# A nanobody against a Roadblock/LC7 domain protein

The target is a Roadblock/LC7 domain protein from Candidatus Lokiarchaeota, possibly one domain of a longer chain.

Target sequence: MSSKEELAPKLESIMSEISVCEGLVLAKNNGDVLIGQTLTEMDHNSIAKSVSKMFKTKIDALNKGNLLEMTLGMDEGFLIAVKNNDLMVLGFLGPDGRSSVGLLLRQLKNIMK

Starting nanobody (VHH) sequence: QVQLQESGGGLVEAGGSLRLSCLGSGLASIFSAVGWFRQAPGKEREFVASIYLPNGRTNYADSVKGRFTISRDNAKNTVYLQMSSLKPEDTAVYYCAGSSFSVPEVWGQGTQVTVSS

Folding the sequences together gives this model.
């Protein structure tokens, strides 16, 4: 189990390495925010609660179980989210971040394993 | 506790320019992100601009894009906001704030910018 203090420097490293990253948010699976830093003003709790609800969505006909990660393309950017049994982490890219979606997803999966 | 101090505010004619400074002992070593915010009388505080100190990435509110530039001098522990083409609607108290994943937000006391027509 990783603590807030253990994860903070890993989050900093990811944000500095991916220059188009606009922010990262670490939360409990219920959407309670533990750490958040974004380069624009965002309501981290509201976003995390919304993502928490999205992870609870089921596609039963697919028969693949629960969502563990998401990549969402949006009009003004991208949302990448990864969860484990205890925590979820969210990453935000601006509209110029498409080529970094895969890298951000891999980095977030690595710190959540 | 780290303290942030804004300076450079004042009265300026519409179309004019001002440069704000945000200074803090250890700013570049303690914080990874610094932002400028503003609050006009009777309005909620709003985001203006930010800079991520390790790599220099900047973000701007739409209302200031093309007119304001945020920059840093890490050696001087200072972040700047260069404001150009100022409008009366830019009149506000301007605050800087710093944070990192390890350090909660720290806010300055604010500096008044007044743009006359």
């Amino acid at each position: 189990m990783s603590s807030k203090e253990e994860l903070a420097p890993k989050l900093e490293s990811i944000m500095s390495e991916i220059s188009v990253c606009e922010g990262l948010v670490l939360a409990k699976n219920n959407g309670d925010v533990l750490i958040g830093q974004t380069l624009t003003e965002m309501d981290h709790n509201s976003i995390a609660k919304s993502v928490s609800k999205m992870f609870k969505t089921k596609i039963d006909a697919l028969n693949k179980g629960n969502l563990l990660e998401m990549t969402l393309g949006m009009d003004e950017g991208f949302l990448i989210a990864v969860k484990n049994n205890d925590l979820m982490v969210l990453g935000f890219l601006g509209p110029d971040g498409r080529s970094s979606v895969g890298l951000l997803l891999r980095q977030l999966k690595n710190i959540m394993k | 506790q780290v303290q942030l101090q804004e300076s450079g505010g004042g009265l300026v004619e519409a179309g004019g320019s001002l440069r704000l400074s945000c200074l803090g002992s250890g700013l570049a070593s303690i914080f990874s992100a610094v932002g400028w915010f503003r609050q006009a009388p009777g309005k909620e505080r709003e985001f203006v601009a930010s800079i991520y100190l390790p790599n220099g990435r900047t973000n701007y509110a739409d209302s200031v894009k093309g007119r304001f530039t945020i920059s840093r001098d890490n050696a001087k522990n200072t972040v700047y906001l260069q404001m150009s083409s100022l409008k009366p609607e830019d009149t506000a108290v301007y605050y800087c704030a710093g944070s990192s994943f390890s350090v909660p937000e720290v806010w300055g006391q604010g500096t008044q910018v007044t743009v006359s027509s």

Residues are numbered sequentially along each chain, without an antibody numbering scheme. All structures and binding effects described here are computed, not measured.

The target's site combines a helical face (Ala8, Pro9, Leu11, Glu12, Met15, Ser16), strand residues (Glu22 to Leu24, Ile35 to Gln37) and loop residues (Ile18 to Cys21, Leu39 to Glu41). The nanobody's CDR3 lies where helix and strands meet, CDR2 spans the helix and loops, and Ser32 of CDR1 hydrogen-bonds to the target's Glu12 and Gln37. Each mutant carries one change to the working design, the best so far, which is initially the starting nanobody.

## Y52D

The binder's Tyr52, in CDR2, hydrogen-bonds to the side chain and backbone of the target's Glu12 and rests against Met15, Ser16 and Leu39. Under Y52D, predicted binding is severely impaired, and no reliable bound arrangement emerges. Aspartate probably fails to cover the nonpolar Met15 and Leu39 while bringing a negative charge near Glu12. Tyr52 stays.

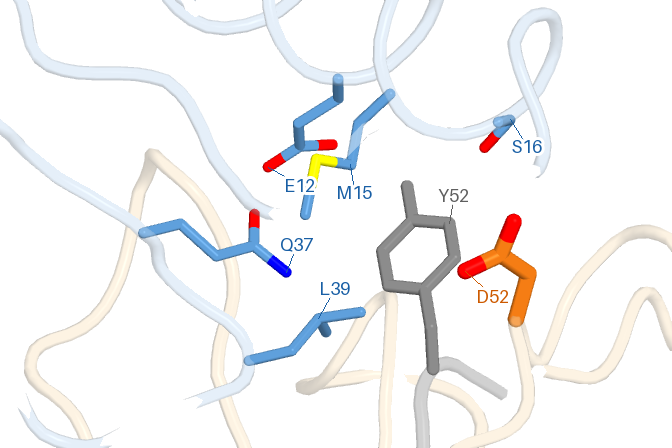
Y52D beside the target's Glu12, Met15, Ser16 and Leu39, with the old side chain gray, the new one orange and target residues blue. Each close-up shows one of several predicted models, with close polar atoms joined by dashes; the text follows the consensus of the predictions, so the two can differ.

## S50M

Ser50, also in the binder's CDR2, hydrogen-bonds to the backbone of the target's Leu39. With S50M in place, modelled binding is about the same as for the working design. Methionine trades that bond for packing against Leu39, while the binder's Arg57 and Asn59 gain hydrogen bonds to the target backbone at Cys21 and Leu39, respectively. Gains and loss seem to cancel, and serine is retained.

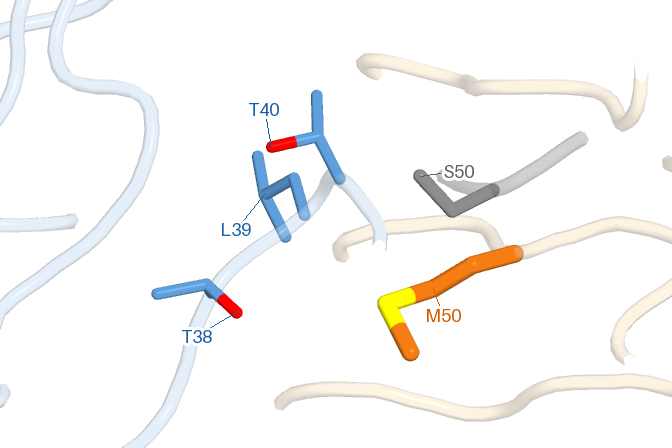
S50M near the target's Thr38, Leu39 and Thr40.

## F101M

Phe101 of the binder's CDR3 nestles among the target's Ala8, Leu11, Glu12, Met15, Leu24, Ile35 and Gln37, a largely nonpolar pocket. The F101M variant is predicted to bind about equally well. Methionine touches the same residues, its backbone hydrogen-bonds to Glu12, and the binder's Ser99 gains a hydrogen bond to Gln37. A flexible hydrophobic chain can apparently stand in for the ring, but the change is not adopted.

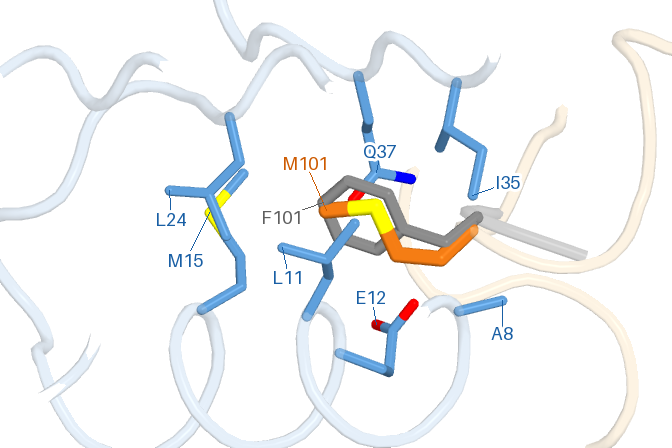
F101M among the target's Ala8, Leu11, Met15, Leu24 and Ile35.

## F101Y

The next change adds a hydroxyl to the same ring, which occupies the pocket between the target's helix and strands. F101Y improves the computed affinity. Tyrosine keeps the packing and adds hydrogen bonds to the target backbone at Leu24 and Gln37, although the binder's Arg57 loses touch with Leu39. The bonds to Glu12 and from Ser99 seen with methionine also appear, so the likely advantage is the hydroxyl, which finds polar partners in an otherwise greasy pocket. F101Y enters the working design.

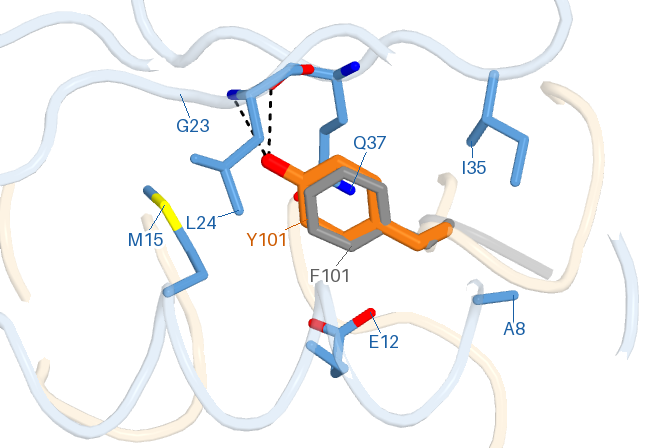
F101Y with the target's Met15, Gly23, Leu24, Ile35 and Gln37.

## S100G

The neighbouring binder residue, Ser100, only grazes the target's Glu12 and Gln37. With S100G, affinity is expected to fall sharply. Glycine still brushes Glu12, but CDR2 shifts: Tyr52 and Asn59 lose contact with the target's Leu39, and Arg57 loses a hydrogen bond to the Val20 backbone. Framework residue Phe47 newly meets the target's Thr40. Serine may help shape CDR3, which glycine would leave too flexible, and it is kept.

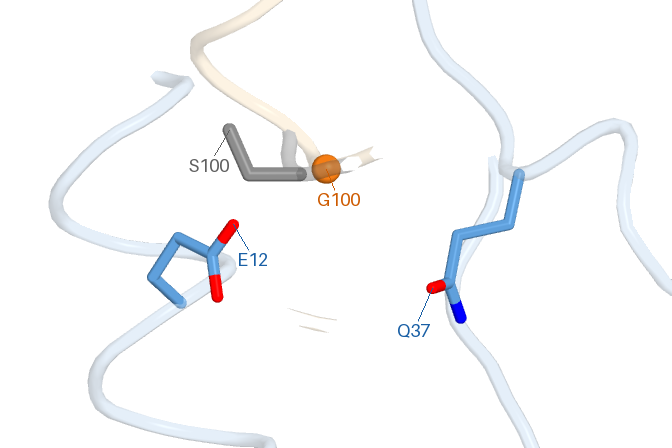
S100G beside the target's Glu12 and Gln37.

## Y52I

In the working design, the binder's Tyr52 hydrogen-bonds to the target's Glu12 and covers Met15, Ser16 and Leu39. Modelled binding under Y52I is impaired. Isoleucine touches Met15 and Glu22 and cannot make the hydrogen bond. The binder's Phe37, Pro54 and Asn55 pick up contacts while Arg57 and Asn59 shed some. A smaller hydrocarbon seems unable to bridge helix and loop as tyrosine does, so the change is dropped.

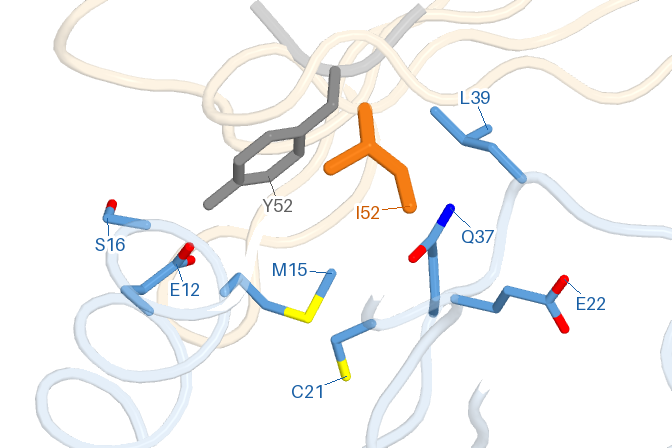
Y52I near the target's Glu12, Met15, Glu22 and Leu39.

## Y52M

Y52M puts a flexible, unbranched chain in place of the tyrosine that links the target's Glu12 and Leu39. Predicted binding is weaker than for the working design. Methionine retains only the contact with Met15, and the surrounding binder residues rearrange much as with isoleucine. Taken together, the substitutions suggest that this position needs both a broad ring and a hydrogen-bond donor. Tyr52 remains.

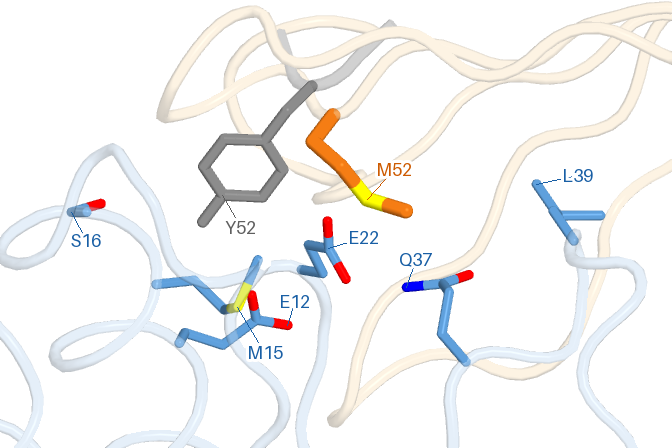
Y52M near the target's Glu12, Met15, Ser16 and Leu39.

## N59Y

Asn59, in the binder's CDR2, lies against the target's Leu39 and Thr40 and hydrogen-bonds to the Leu39 backbone. The N59Y variant is predicted to bind better. Tyrosine gives up the hydrogen bond but keeps both packing partners and extends to Glu22. Covering more of this surface is probably worth more than the lost bond, which water could also supply. N59Y is carried forward.

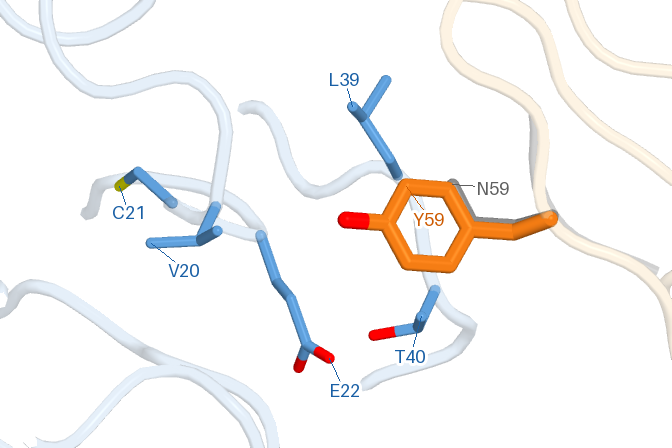
N59Y with the target's Glu22, Leu39 and Thr40.

## A33L

The binder's Ala33, in CDR1, sits against the target's Gln37. A33L weakens the computed affinity. Leucine touches the same glutamine and nothing new, and the binder's Arg57 regains contact with Leu39. These contacts do not explain the loss, though the added bulk may crowd a polar spot. Alanine is retained.

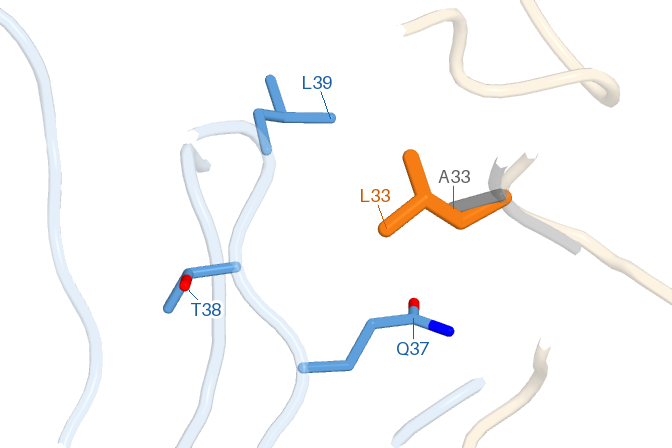
A33L beside the target's Gln37, Thr38 and Leu39.

## I30R

Ile30, also in the binder's CDR1, has no lasting contact with the target. With I30R, affinity is expected to drop steeply, and the complex cannot be modelled with confidence. No lost contact accounts for this. Isoleucine may support the fold of the binding loops in a way that a charged arginine cannot. Ile30 stays.

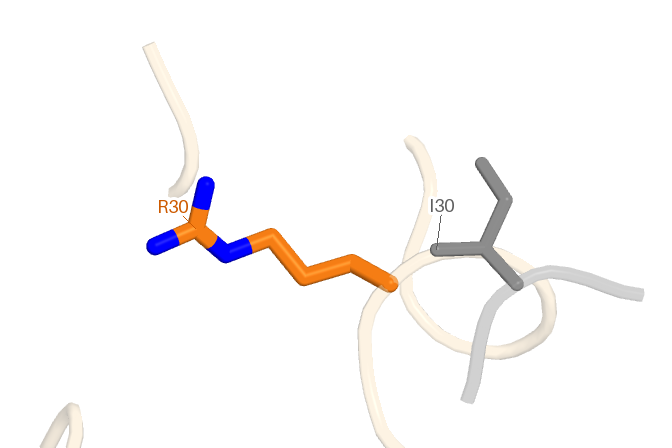
Close-up of I30R, with no target residue near enough to be drawn.

## N55H

Asn55 of the binder's CDR2 makes only glancing contact with the target's Ser19. Under N55H, predicted binding is improved. Histidine lies against Ser16 and Ser19 and hydrogen-bonds to the Met15 backbone. The binder's Tyr52 gains hydrogen bonds to Ser16 and the Glu12 backbone, and Ser32 settles against Glu12, while Arg57 releases Ser19. A flat, polar ring seems well suited to the small residues and accessible backbone at this end of the helix. N55H joins the working design.

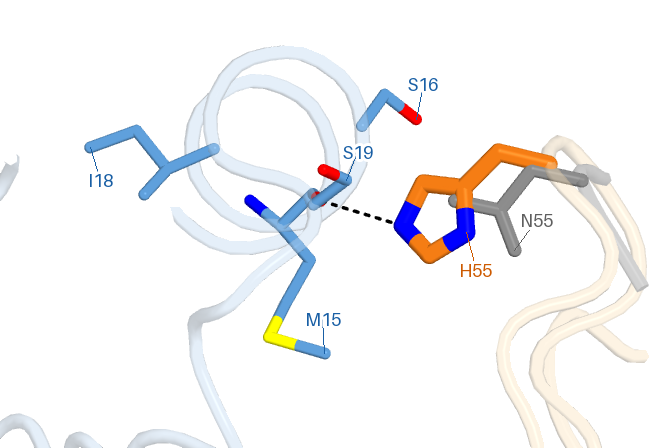
N55H with the target's Met15, Ser16, Ile18 and Ser19.

## Y101H

The binder's Tyr101 fills the target's pocket and bonds to the backbone of Leu24 and Gln37. With Y101H in place, modelled binding is far weaker than for the working design. Histidine touches the same residues and adds a hydrogen bond to Glu12, but those to Leu24 and Gln37 vanish, and the binder's Ser32 and Ala33 lose packing. Phenylalanine and methionine also lack tyrosine's backbone partners, so the larger problem is probably burying a small polar ring among nonpolar side chains. Tyrosine is kept.

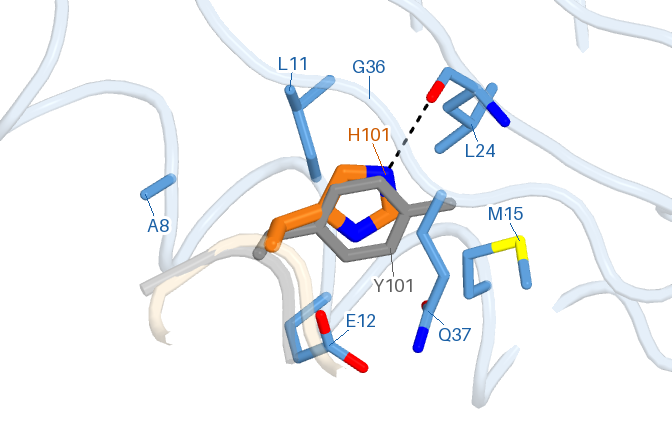
Y101H among the target's Leu11, Glu12, Met15, Leu24 and Gln37.

## H55T

The binder's His55 bonds to the backbone of the target's Met15 and covers Ser16 and Ser19. The H55T variant is predicted to bind less well. Threonine scarcely reaches Ser16, and the binder's Ser32 loses its packing against Glu12. The binder's Arg57 gains hydrogen bonds to the backbone of Ile18 and Ser19, but these do not make up the difference. Like asparagine, threonine appears too short to engage the helix. His55 remains.

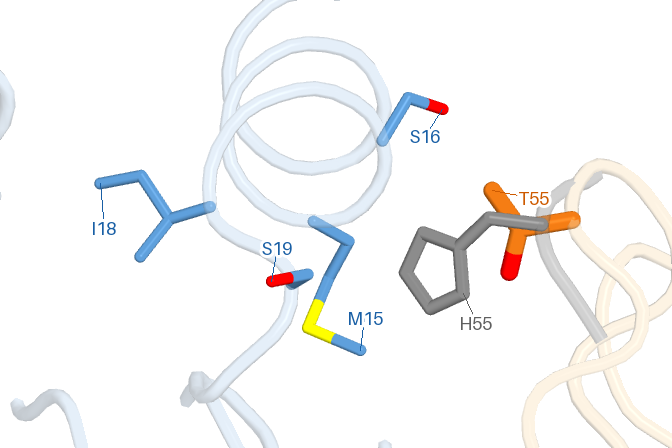
H55T near the target's Met15, Ser16 and Ser19.

## S50V

In the working design, the binder's Ser50 both touches the target's Leu39 and hydrogen-bonds to its backbone. S50V lowers the computed affinity. Valine keeps only the packing, while the binder's Ser32, Ala33 and Tyr52 each lose an interaction with Glu12 or Gln37. Methionine gave up the same bond without penalty in an earlier background, but neighbouring residues compensated. The stiff, branched valine may not permit that adjustment, and serine is retained.

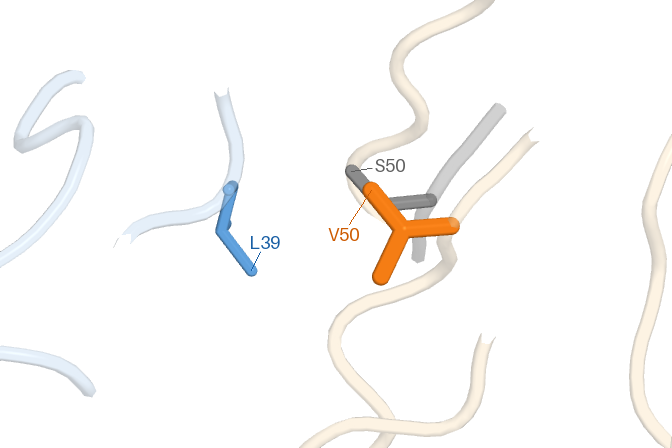
S50V beside the target's Leu39.

## S100I

S100I places a bulky hydrophobic residue where the binder's serine lightly brushes the target's Glu12 and Gln37. Affinity is expected to decrease greatly, and no dependable model of the complex results. Since removing the side chain is also costly, this position probably needs a small polar residue that holds CDR3 in shape beside Tyr101. Ser100 stays.

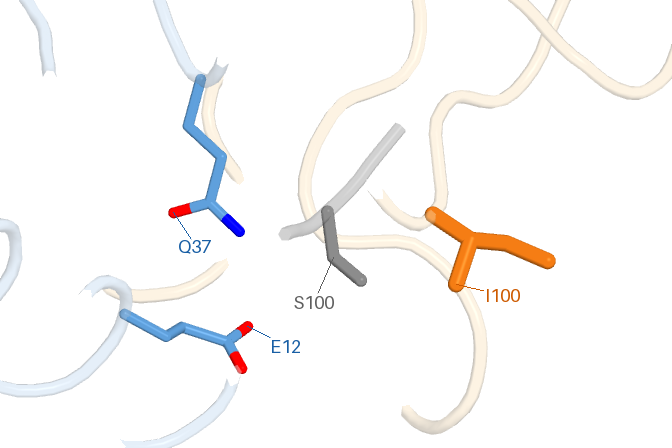
S100I beside the target's Glu12 and Gln37.

## S102K

Ser102, in the binder's CDR3, skims the target's Ala8 and Pro9. Predicted binding under S102K is impaired. Lysine makes only faint contact with Ala8 and forms no salt bridge, while the binder's Ala33 loses its contact with Gln37. A long, charged chain seems to have little to gain beside these nonpolar residues. The change is not adopted.

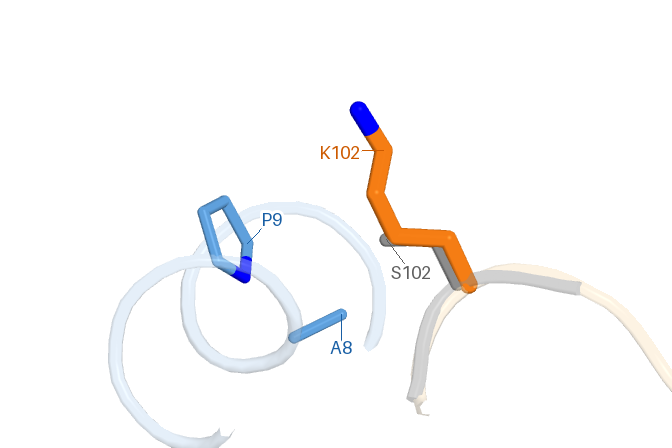
S102K near the target's Ala8 and Pro9.

## The final design

The best design combines F101Y, N59Y and N55H. It is predicted to bind far better than the starting nanobody, and its interface is modelled with confidence.

Final sequence: QVQLQESGGGLVEAGGSLRLSCLGSGLASIFSAVGWFRQAPGKEREFVASIYLPHGRTYYADSVKGRFTISRDNAKNTVYLQMSSLKPEDTAVYYCAGSSYSVPEVWGQGTQVTVSS

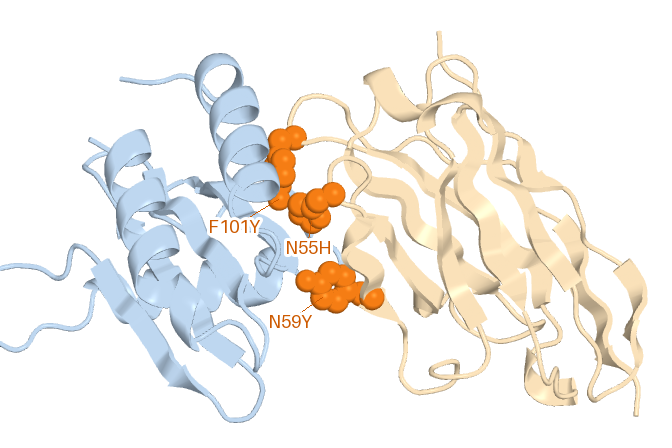
The final complex, with the target pale blue, the binder pale orange and the side chains that differ from the start as orange spheres.

## What the target wants from a binder

The predictions favor rings that combine packing with polar groups. Binder position 101 needs a large, mostly hydrophobic side chain for the pocket lined by the target's Leu11, Met15, Leu24 and Ile35, ideally a tyrosine that also reaches the strand backbone. Position 52 favors tyrosine to join the target's Glu12, Met15 and Leu39. Histidine at 55 suits the end of the helix, and tyrosine at 59 covers the target's Glu22, Leu39 and Thr40.

Around these, the predictions favor keeping the binder's small residues: Ala33, Ser50, Ser100 and Ser102, although methionine is tolerated at 50. They argue against histidine at 101, an acidic or aliphatic residue at 52, threonine at 55, valine at 50, and added bulk at 33 or 102. Glycine or isoleucine at 100 and arginine at 30 are especially unfavorable, showing that a residue with little or no target contact is not necessarily free to change.